Editing a minibinder against a MADF domain-containing protein

The target is a MADF domain-containing protein from Trichonephila clavata.

Target sequence: MREQESHMMNVELLINKVRENKAIYDACDKNHSNRNFIAYVWRKIGEELSMPGTVILFHLKMEAIDKVRAKRKVVRSASTKFVNKVKSFLETFDSQNETHEEQLSEYLLNLDAKQIELQTLNKEVEDLLSDEELFEAEIEGSLV

Starting binder, a 64-residue minibinder: MSEEKKIKIIELLQQILRRLIKLLLSLADDDDEEDEEEEEKVKKLIIAFIQRYFMYVEAIIKSN

Predicted complex (target, then binder):
Amino acid sequence: MREQESHMMNVELLINKVRENKAIYDACDKNHSNRNFIAYVWRKIGEELSMPGTVILFHLKMEAIDKVRAKRKVVRSASTKFVNKVKSFLETFDSQNETHEEQLSEYLLNLDAKQIELQTLNKEVEDLLSDEELFEAEIEGSLV
Amino acid sequence: MSEEKKIKIIELLQQILRRLIKLLLSLADDDDEEDEEEEEKVKKLIIAFIQRYFMYVEAIIKSN
């Protein structure tokens, strides 16, 4: 028996409890922005799962960050491969070849697209991390 | 090749160089993993791209 089994969250039960509480995930719900109500709902869910609601929120935040980081890692790897493709093309570039000139113009657009994609994912990670820092500060202040 | 065409190709290569440098710097700034060896590989790539750009500019200017 693994020592960590007492710390494992029952994800299926958690998903069902969250699904029953639209205020948590539905931005159109009138209680979505009500911090006291949202905190109450999480506390109630934590009691039903035999773990603190603040622990549940932390695990969900970390899972979201990990998913965005995994996507970013894939995009970064693809971007590295694309840079190497451009490098290889430039090794045999012929300025008098119109097809090569057209290919350069296409690479220019593709390079801009890669940069935008990375910037968007970096922003998403930074936003999620900032939310985590505010959340952790609020938890620490409550525990005093 | 006309002077206007030479200028256009040189400008296109310069734009490519700028984008490559910007992308490589973004790839080197990995907040998930810091690696001085990887940063050095990126610096070497940037220098190599700059040197290649000047090589192409010189060759295009001298071409007929």

Every structure and binding effect described here is computed, and none has been measured.

Will the target be bound less tightly after changing the binder's arginine 52 to glutamine?

Prediction: No, more tightly. On the binder's second helix, Arg52 rests against the target's Leu90 and Glu91. Gln52 gives up Glu91, stays against Leu90 and adds a hydrogen bond to its backbone. A shorter, neutral hydrogen-bond donor seems to suit this spot. The variant becomes the working design.

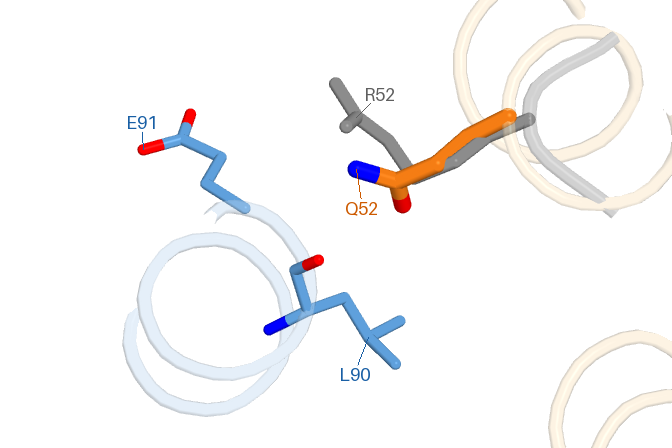
Arginine 52 to glutamine beside the target's Leu90 and Glu91, with the old side chain gray, the new one orange and target residues blue. In every panel, a dashed line is a polar contact in that particular model; some don't hold up in repeat predictions, and the text doesn't count them.

Is the isoleucine 16 to glutamate variant expected to keep, gain or lose binding?

Prediction: Likely to lose a great deal. Ile16, on the first helix, nestles among the target's Leu104, Tyr107, Leu108 and Leu111. With glutamate there, no reliable bound arrangement emerges. Burying a charge in this oily patch probably costs too much, and the edit is dropped.

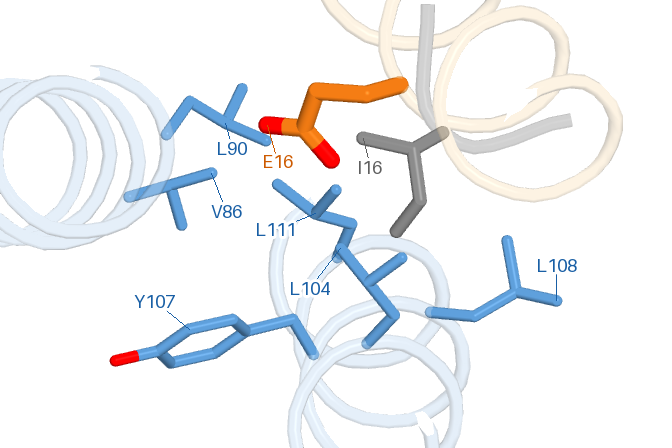
Isoleucine 16 to glutamate, overlaid on the earlier design's pose, near the target's Leu104, Tyr107, Leu108 and Leu111.

Should I expect leucine 12 to phenylalanine, arginine 19 to valine, aspartate 31 to asparagine and glutamate 33 to tryptophan, made together, to leave binding intact or change it?

Prediction: Change it, much for the worse. In the working design, Leu12 touches the target's Leu104, and Arg19 lies along Leu108 and Leu111 while forming a salt bridge with Asp112. The binder's loop residues Asp31 and Glu33 only graze the target. The variant cannot be placed with confidence, and no one edit can be blamed. All are discarded.

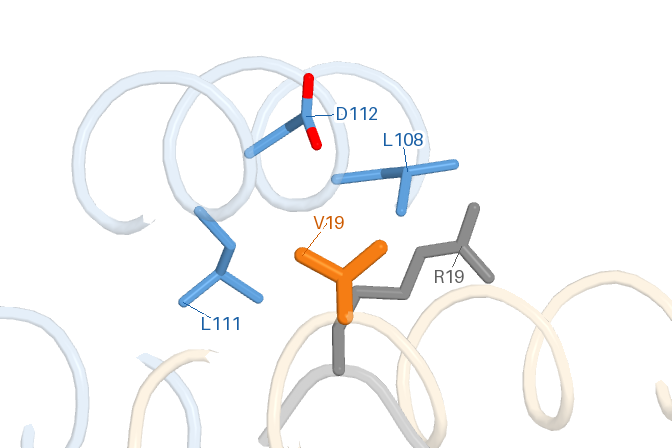
Arginine 19 to valine, with the target's Leu108, Leu111 and Asp112.

What is the impact of serine 26 to proline on binding strength?

Prediction: Binding strength decreases sharply. Ser26, late in the first helix, hydrogen bonds to the target's Gln115 and makes a backbone hydrogen bond with Arg76. Pro26 makes neither, and the binder's Leu27 and Asp32 lose contacts too. Proline lacks a backbone NH and probably distorts the end of the helix. Serine stays.

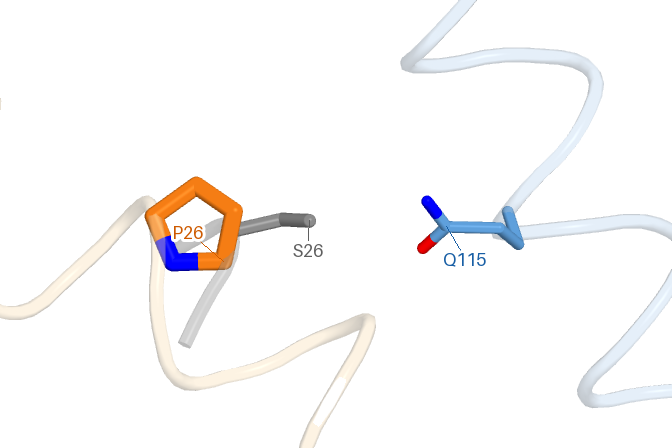
Serine 26 to proline, with the target's Gln115.

Does leucine 27 to isoleucine reduce the binder's affinity for the target?

Prediction: No, affinity seems steady. Both side chains lie against the target's Ser79, and the backbone hydrogen bond with Arg76 survives. Ile27 trades packing against Arg76 for packing against Leu118, while nearby hydrogen bonds rearrange. The exchanges appear to balance, so the working design keeps leucine.

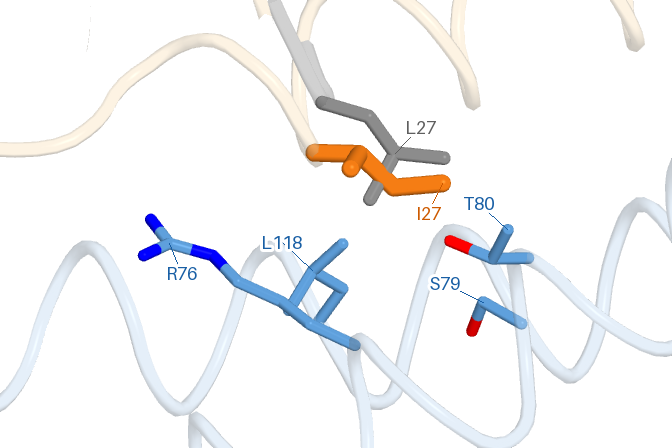
Leucine 27 to isoleucine among the target's Arg76, Ser79, Thr80 and Leu118.

What happens to binding in the lysine 5 to arginine variant?

Prediction: It likely stays put. Near the start of the first helix, either positive side chain forms a salt bridge with the target's Glu101. A new bridge between the binder's Glu33 and the target's Lys73 brings no clear benefit. The edit is not carried forward.

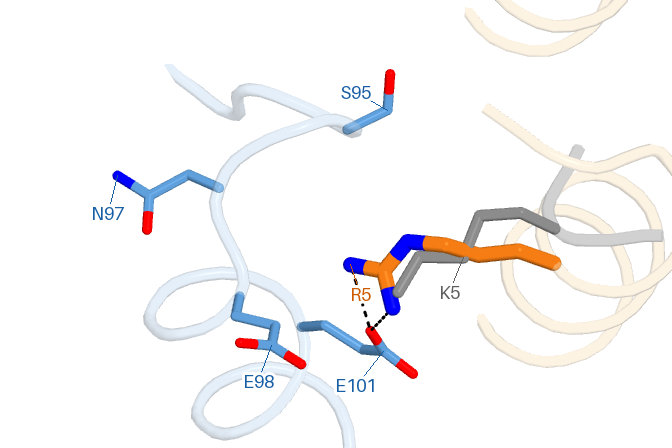
Lysine 5 to arginine near the target's Ser95, Asn97, Glu98 and Glu101.

Will the target be held less tightly after changing aspartate 32 to glutamine?

Prediction: No, about equally tightly. Asp32, in the loop between the binder's helices, forms salt bridges with the target's Arg69 and Arg72, whereas Gln32 only brushes Arg69. Charge pairs on a loop may add little because water competes for them, and other acidic residues remain close by. The working design is unchanged.

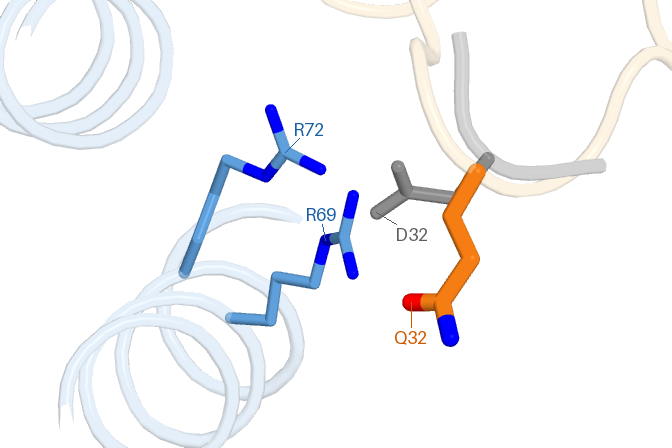
Aspartate 32 to glutamine, with the target's Arg69 and Arg72.

Is a variant combining methionine 1 to tryptophan, glutamine 15 to leucine, arginine 19 to leucine and leucine 24 to isoleucine expected to keep, gain or lose binding?

Prediction: Likely to lose a lot. The new side chains reach the same target residues as the old: Ser95 from position 1, Leu108 from 15, Val83 from 24, and Leu108, Leu111 and Asp112 from 19. However, the salt bridge to Asp112 goes, and the binder's Ile16 and Lys22 slip off the target's Tyr107 and Gln115, respectively. These shifts do not single out a cause, and the set is left behind.

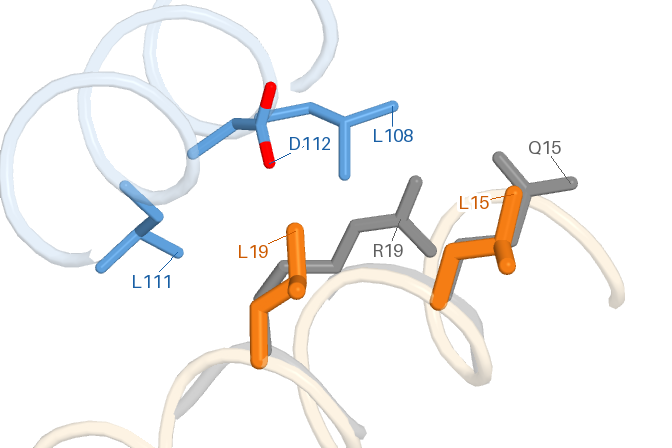
Arginine 19 to leucine and glutamine 15 to leucine, with the target's Leu108, Leu111 and Asp112.

Should I expect glutamine 52 to aspartate to leave binding intact, or change it?

Prediction: Change it, greatly for the worse. Gln52 touches the target's Leu90 and hydrogen bonds to its backbone, while Asp52 finds no lasting partner. The binder's Tyr56 also shifts from the target's Phe93 to Leu90. Aspartate is shorter, cannot ordinarily donate a hydrogen bond and may be repelled by the target's Glu91. Glutamine remains.

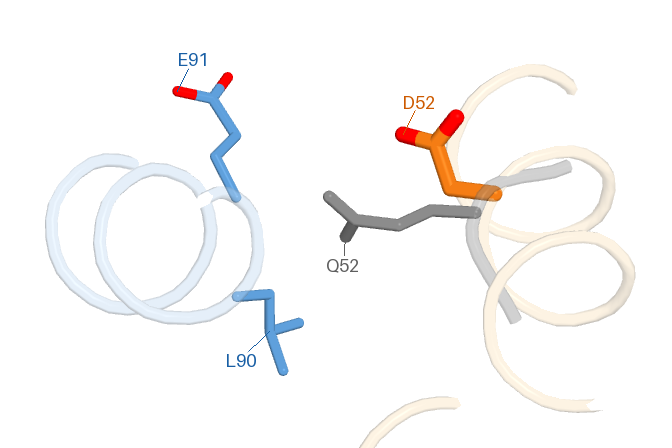
Glutamine 52 to aspartate, with the target's Leu90 and Glu91.

How does phenylalanine 49 to asparagine affect the strength of binding?

Prediction: Binding strength falls steeply. From the second helix, the Phe49 ring covers the target's Val83, Lys87 and Leu90. Asn49 hardly reaches Lys87, the binder's Leu13 and Leu45 lose packing, and its Gln52 hydrogen bond moves from Leu90 to Lys87. A small polar group probably leaves a gap that unsettles its neighbors. The edit is discarded.

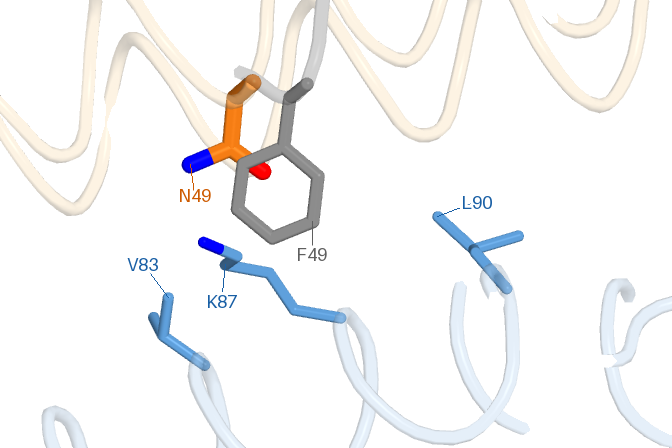
Phenylalanine 49 to asparagine, with the target's Val83, Lys87 and Leu90.

Do isoleucine 16 to phenylalanine, leucine 23 to tyrosine, aspartate 29 to glutamine and glutamine 52 to tryptophan together reduce affinity?

Prediction: Yes, affinity seems to drop substantially. Phe16 extends its reach to the target's Val86 and Leu90, Tyr23 leaves Val83 for Ser79, Phe82 and Leu111, and Gln29 gains a backbone hydrogen bond with Arg76. Meanwhile, Trp52 loses the hydrogen bond to Leu90, and the binder's Ile9 and Arg19 lose packing. The added rings may crowd the interface, though no edit is isolated. None is kept.

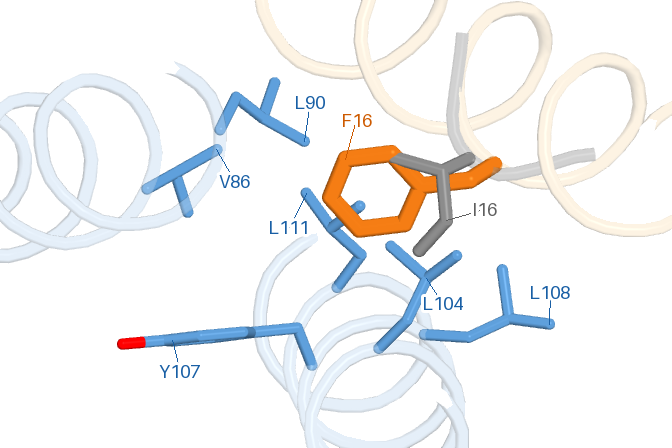
Isoleucine 16 to phenylalanine among the target's Val86, Leu90, Leu104, Tyr107, Leu108 and Leu111.

What happens to binding in the lysine 5 to isoleucine variant?

Prediction: It likely goes down. The salt bridge with the target's Glu101 disappears, and Ile5 makes no lasting contact in its place. Since arginine is tolerated here, a positive charge near this acidic part of the target seems useful. Lysine stays.

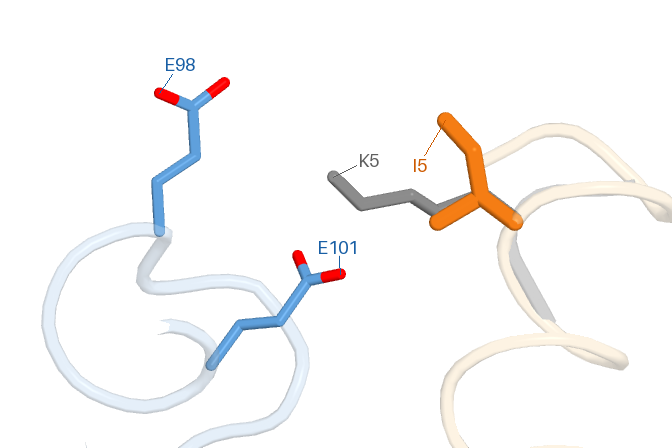
Lysine 5 to isoleucine, with the target's Glu98 and Glu101.

Will the target be bound less tightly after combining arginine 19 to alanine, serine 26 to threonine, aspartate 32 to glutamate and glutamate 33 to glutamine?

Prediction: No, more tightly. Ala19 retains only its contact with the target's Leu111, so the salt bridge to Asp112 appears dispensable. Thr26 gives up the backbone bond with Arg76, keeps the hydrogen bond to Gln115 and adds packing against Leu118 and Gln119. Glu32 preserves the bridges to Arg69 and Arg72 and leans on Arg69, while Gln33 stays clear of the target. The binder's Leu23 also picks up Gln115, and its Asp31 pairs with Arg69. The credit belongs to the whole set, which becomes the working design.

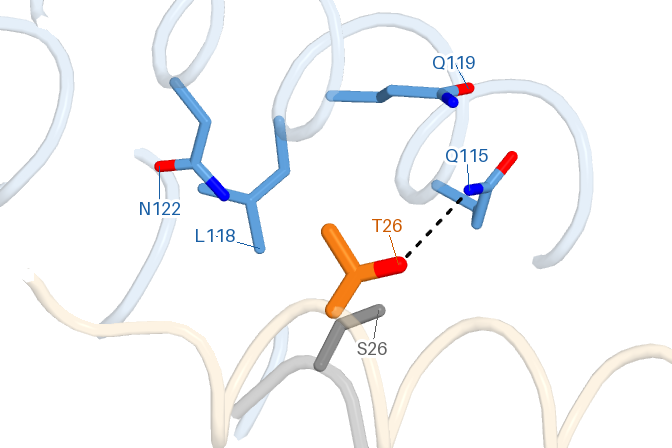
Serine 26 to threonine, with the target's Gln115, Leu118, Gln119 and Asn122.

Is the leucine 20 to alanine variant expected to keep, gain or lose binding?

Prediction: Likely to lose binding. Leu20 reaches from the first helix to the target's Val83, Val86 and Leu111, whereas Ala20 only skims Leu111. The binder's Phe49 picks up Val86, but apparently cannot make up for the missing hydrophobic bulk. Leucine is retained.

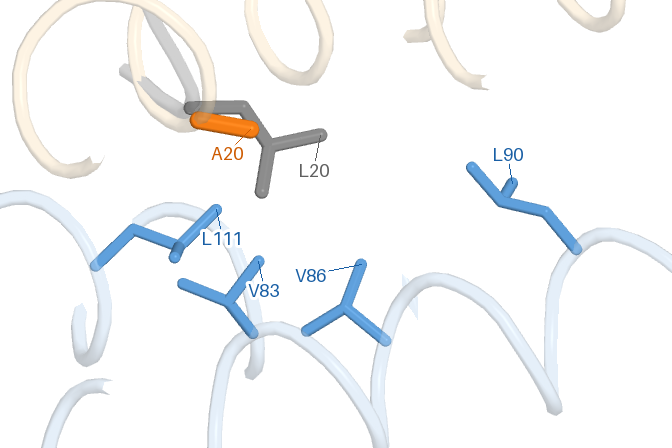
Leucine 20 to alanine among the target's Val83, Val86, Leu90 and Leu111.

Should I expect lysine 5 to serine, leucine 12 to glutamine, aspartate 31 to leucine and glutamate 32 to aspartate, taken together, to leave binding intact or change it?

Prediction: Change it, for the worse. Ser5 loses the target's Glu101, and Gln12 swaps packing against Leu104 for a hydrogen bond to Ser105. Leu31 trades salt bridges with Arg69 and Arg72 for contact with Val125 and Glu126, while Asp32 keeps its bridges. The result agrees with the earlier cost of removing the charge at position 5, but the other edits may contribute. The set is dropped.

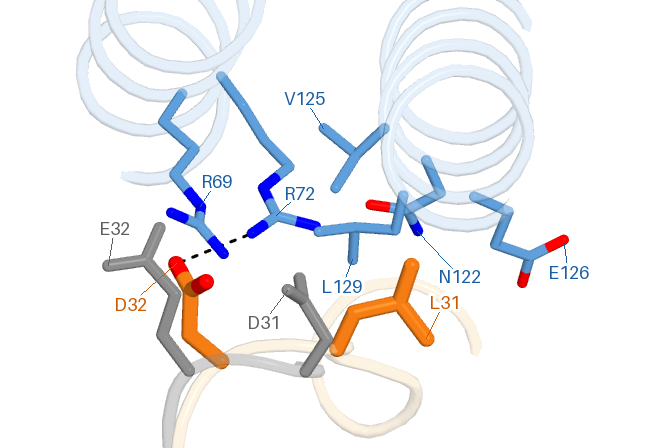
Aspartate 31 to leucine and glutamate 32 to aspartate, with the target's Arg69, Arg72, Val125 and Glu126.

What impact does alanine 48 to glutamine have on binding strength?

Prediction: Binding strength is essentially unaffected. Ala48, on the second helix, has no lasting contact with the target, and Gln48 only grazes Lys87. The binder's Met1 lets go of the target's Ser95 at no evident cost. Position 48 seems peripheral, and alanine stays.

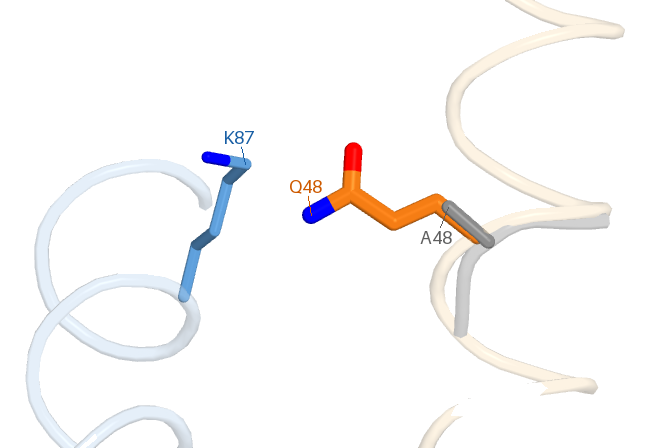
Alanine 48 to glutamine, with the target's Lys87.

Does lysine 8 to arginine reduce the binder's affinity?

Prediction: No, affinity seems to hold. Lys8, on the first helix, scarcely reaches the target's Glu101. Arg8 forms a salt bridge with it, but the binder's Lys5 loses its own. One partner appears simply to replace another, and the edit is not adopted.

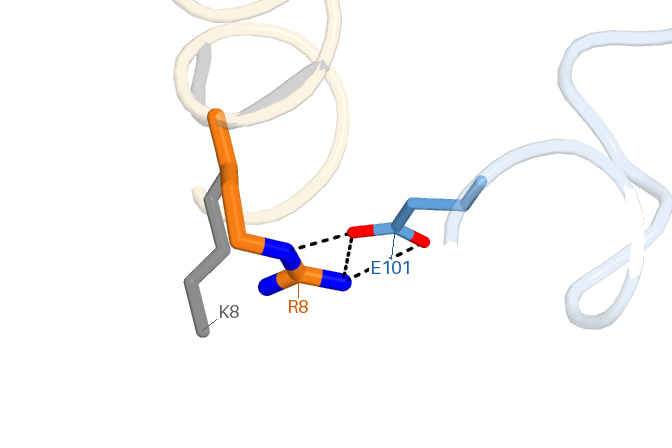
Lysine 8 to arginine, with the target's Glu101.

What happens to binding in the isoleucine 9 to leucine variant?

Prediction: It likely stays about the same. Ile9 lies against the target's Phe93 and Ser95, while Leu9 touches Ser95 and Glu101. The binder's Lys5 again loses its salt bridge, so a nearby positive charge may matter more than that exact pairing. Isoleucine is kept.

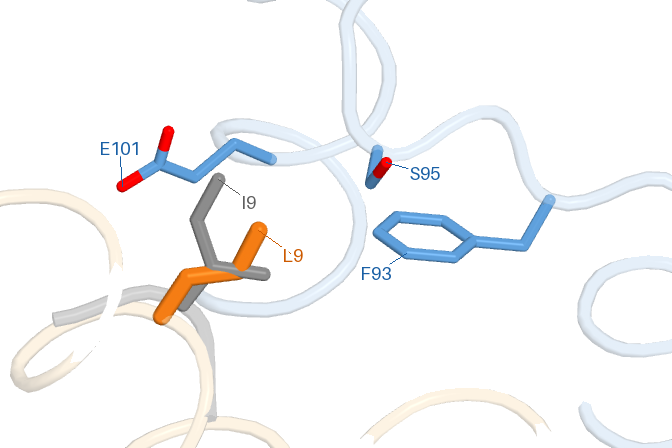
Isoleucine 9 to leucine, with the target's Phe93, Ser95 and Glu101.

The best design overall carries arginine 52 to glutamine, arginine 19 to alanine, serine 26 to threonine, aspartate 32 to glutamate and glutamate 33 to glutamine. It is predicted to bind far better than the starting binder, with a confidently modelled interface.

Final sequence: MSEEKKIKIIELLQQILRALIKLLLTLADDDEQEDEEEEEKVKKLIIAFIQQYFMYVEAIIKSN

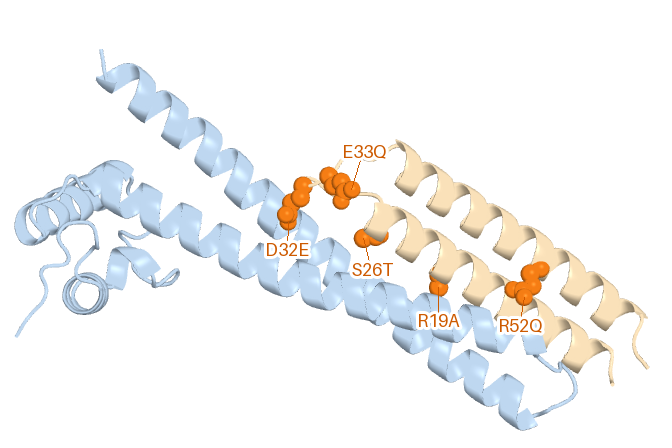
The final complex, with the target pale blue, the binder pale orange and side chains that differ from the start as orange spheres.

The predictions favor a binder that covers the target's hydrophobic stretch, from Val83, Val86 and Leu90 across to Leu104, Tyr107, Leu108 and Leu111. The binder's Ile16, Leu20 and Phe49 carry this interface, calling for aliphatic side chains at 16 and 20 and a large nonpolar one at 49. At binder position 52, they favor a neutral donor that reaches the target's Leu90 backbone, and at position 5, a positive charge near Glu101.

Alanine at binder position 19 and threonine at 26, facing the target's Leu111 and Gln115 respectively, are favored as part of a set. The binder's acidic loop complements the target's Arg69, Arg72 and Arg76, although the charge at 32 looks optional. Binder positions 8, 9, 27 and 48 tolerate the modest swaps tried.

The predictions argue against a buried charge at binder position 16, small side chains at 20 or 49, proline at 26 and aspartate at 52. Every combination that adds aromatic rings also fares badly, so extra bulk and extra contacts alone do not promise tighter predicted binding.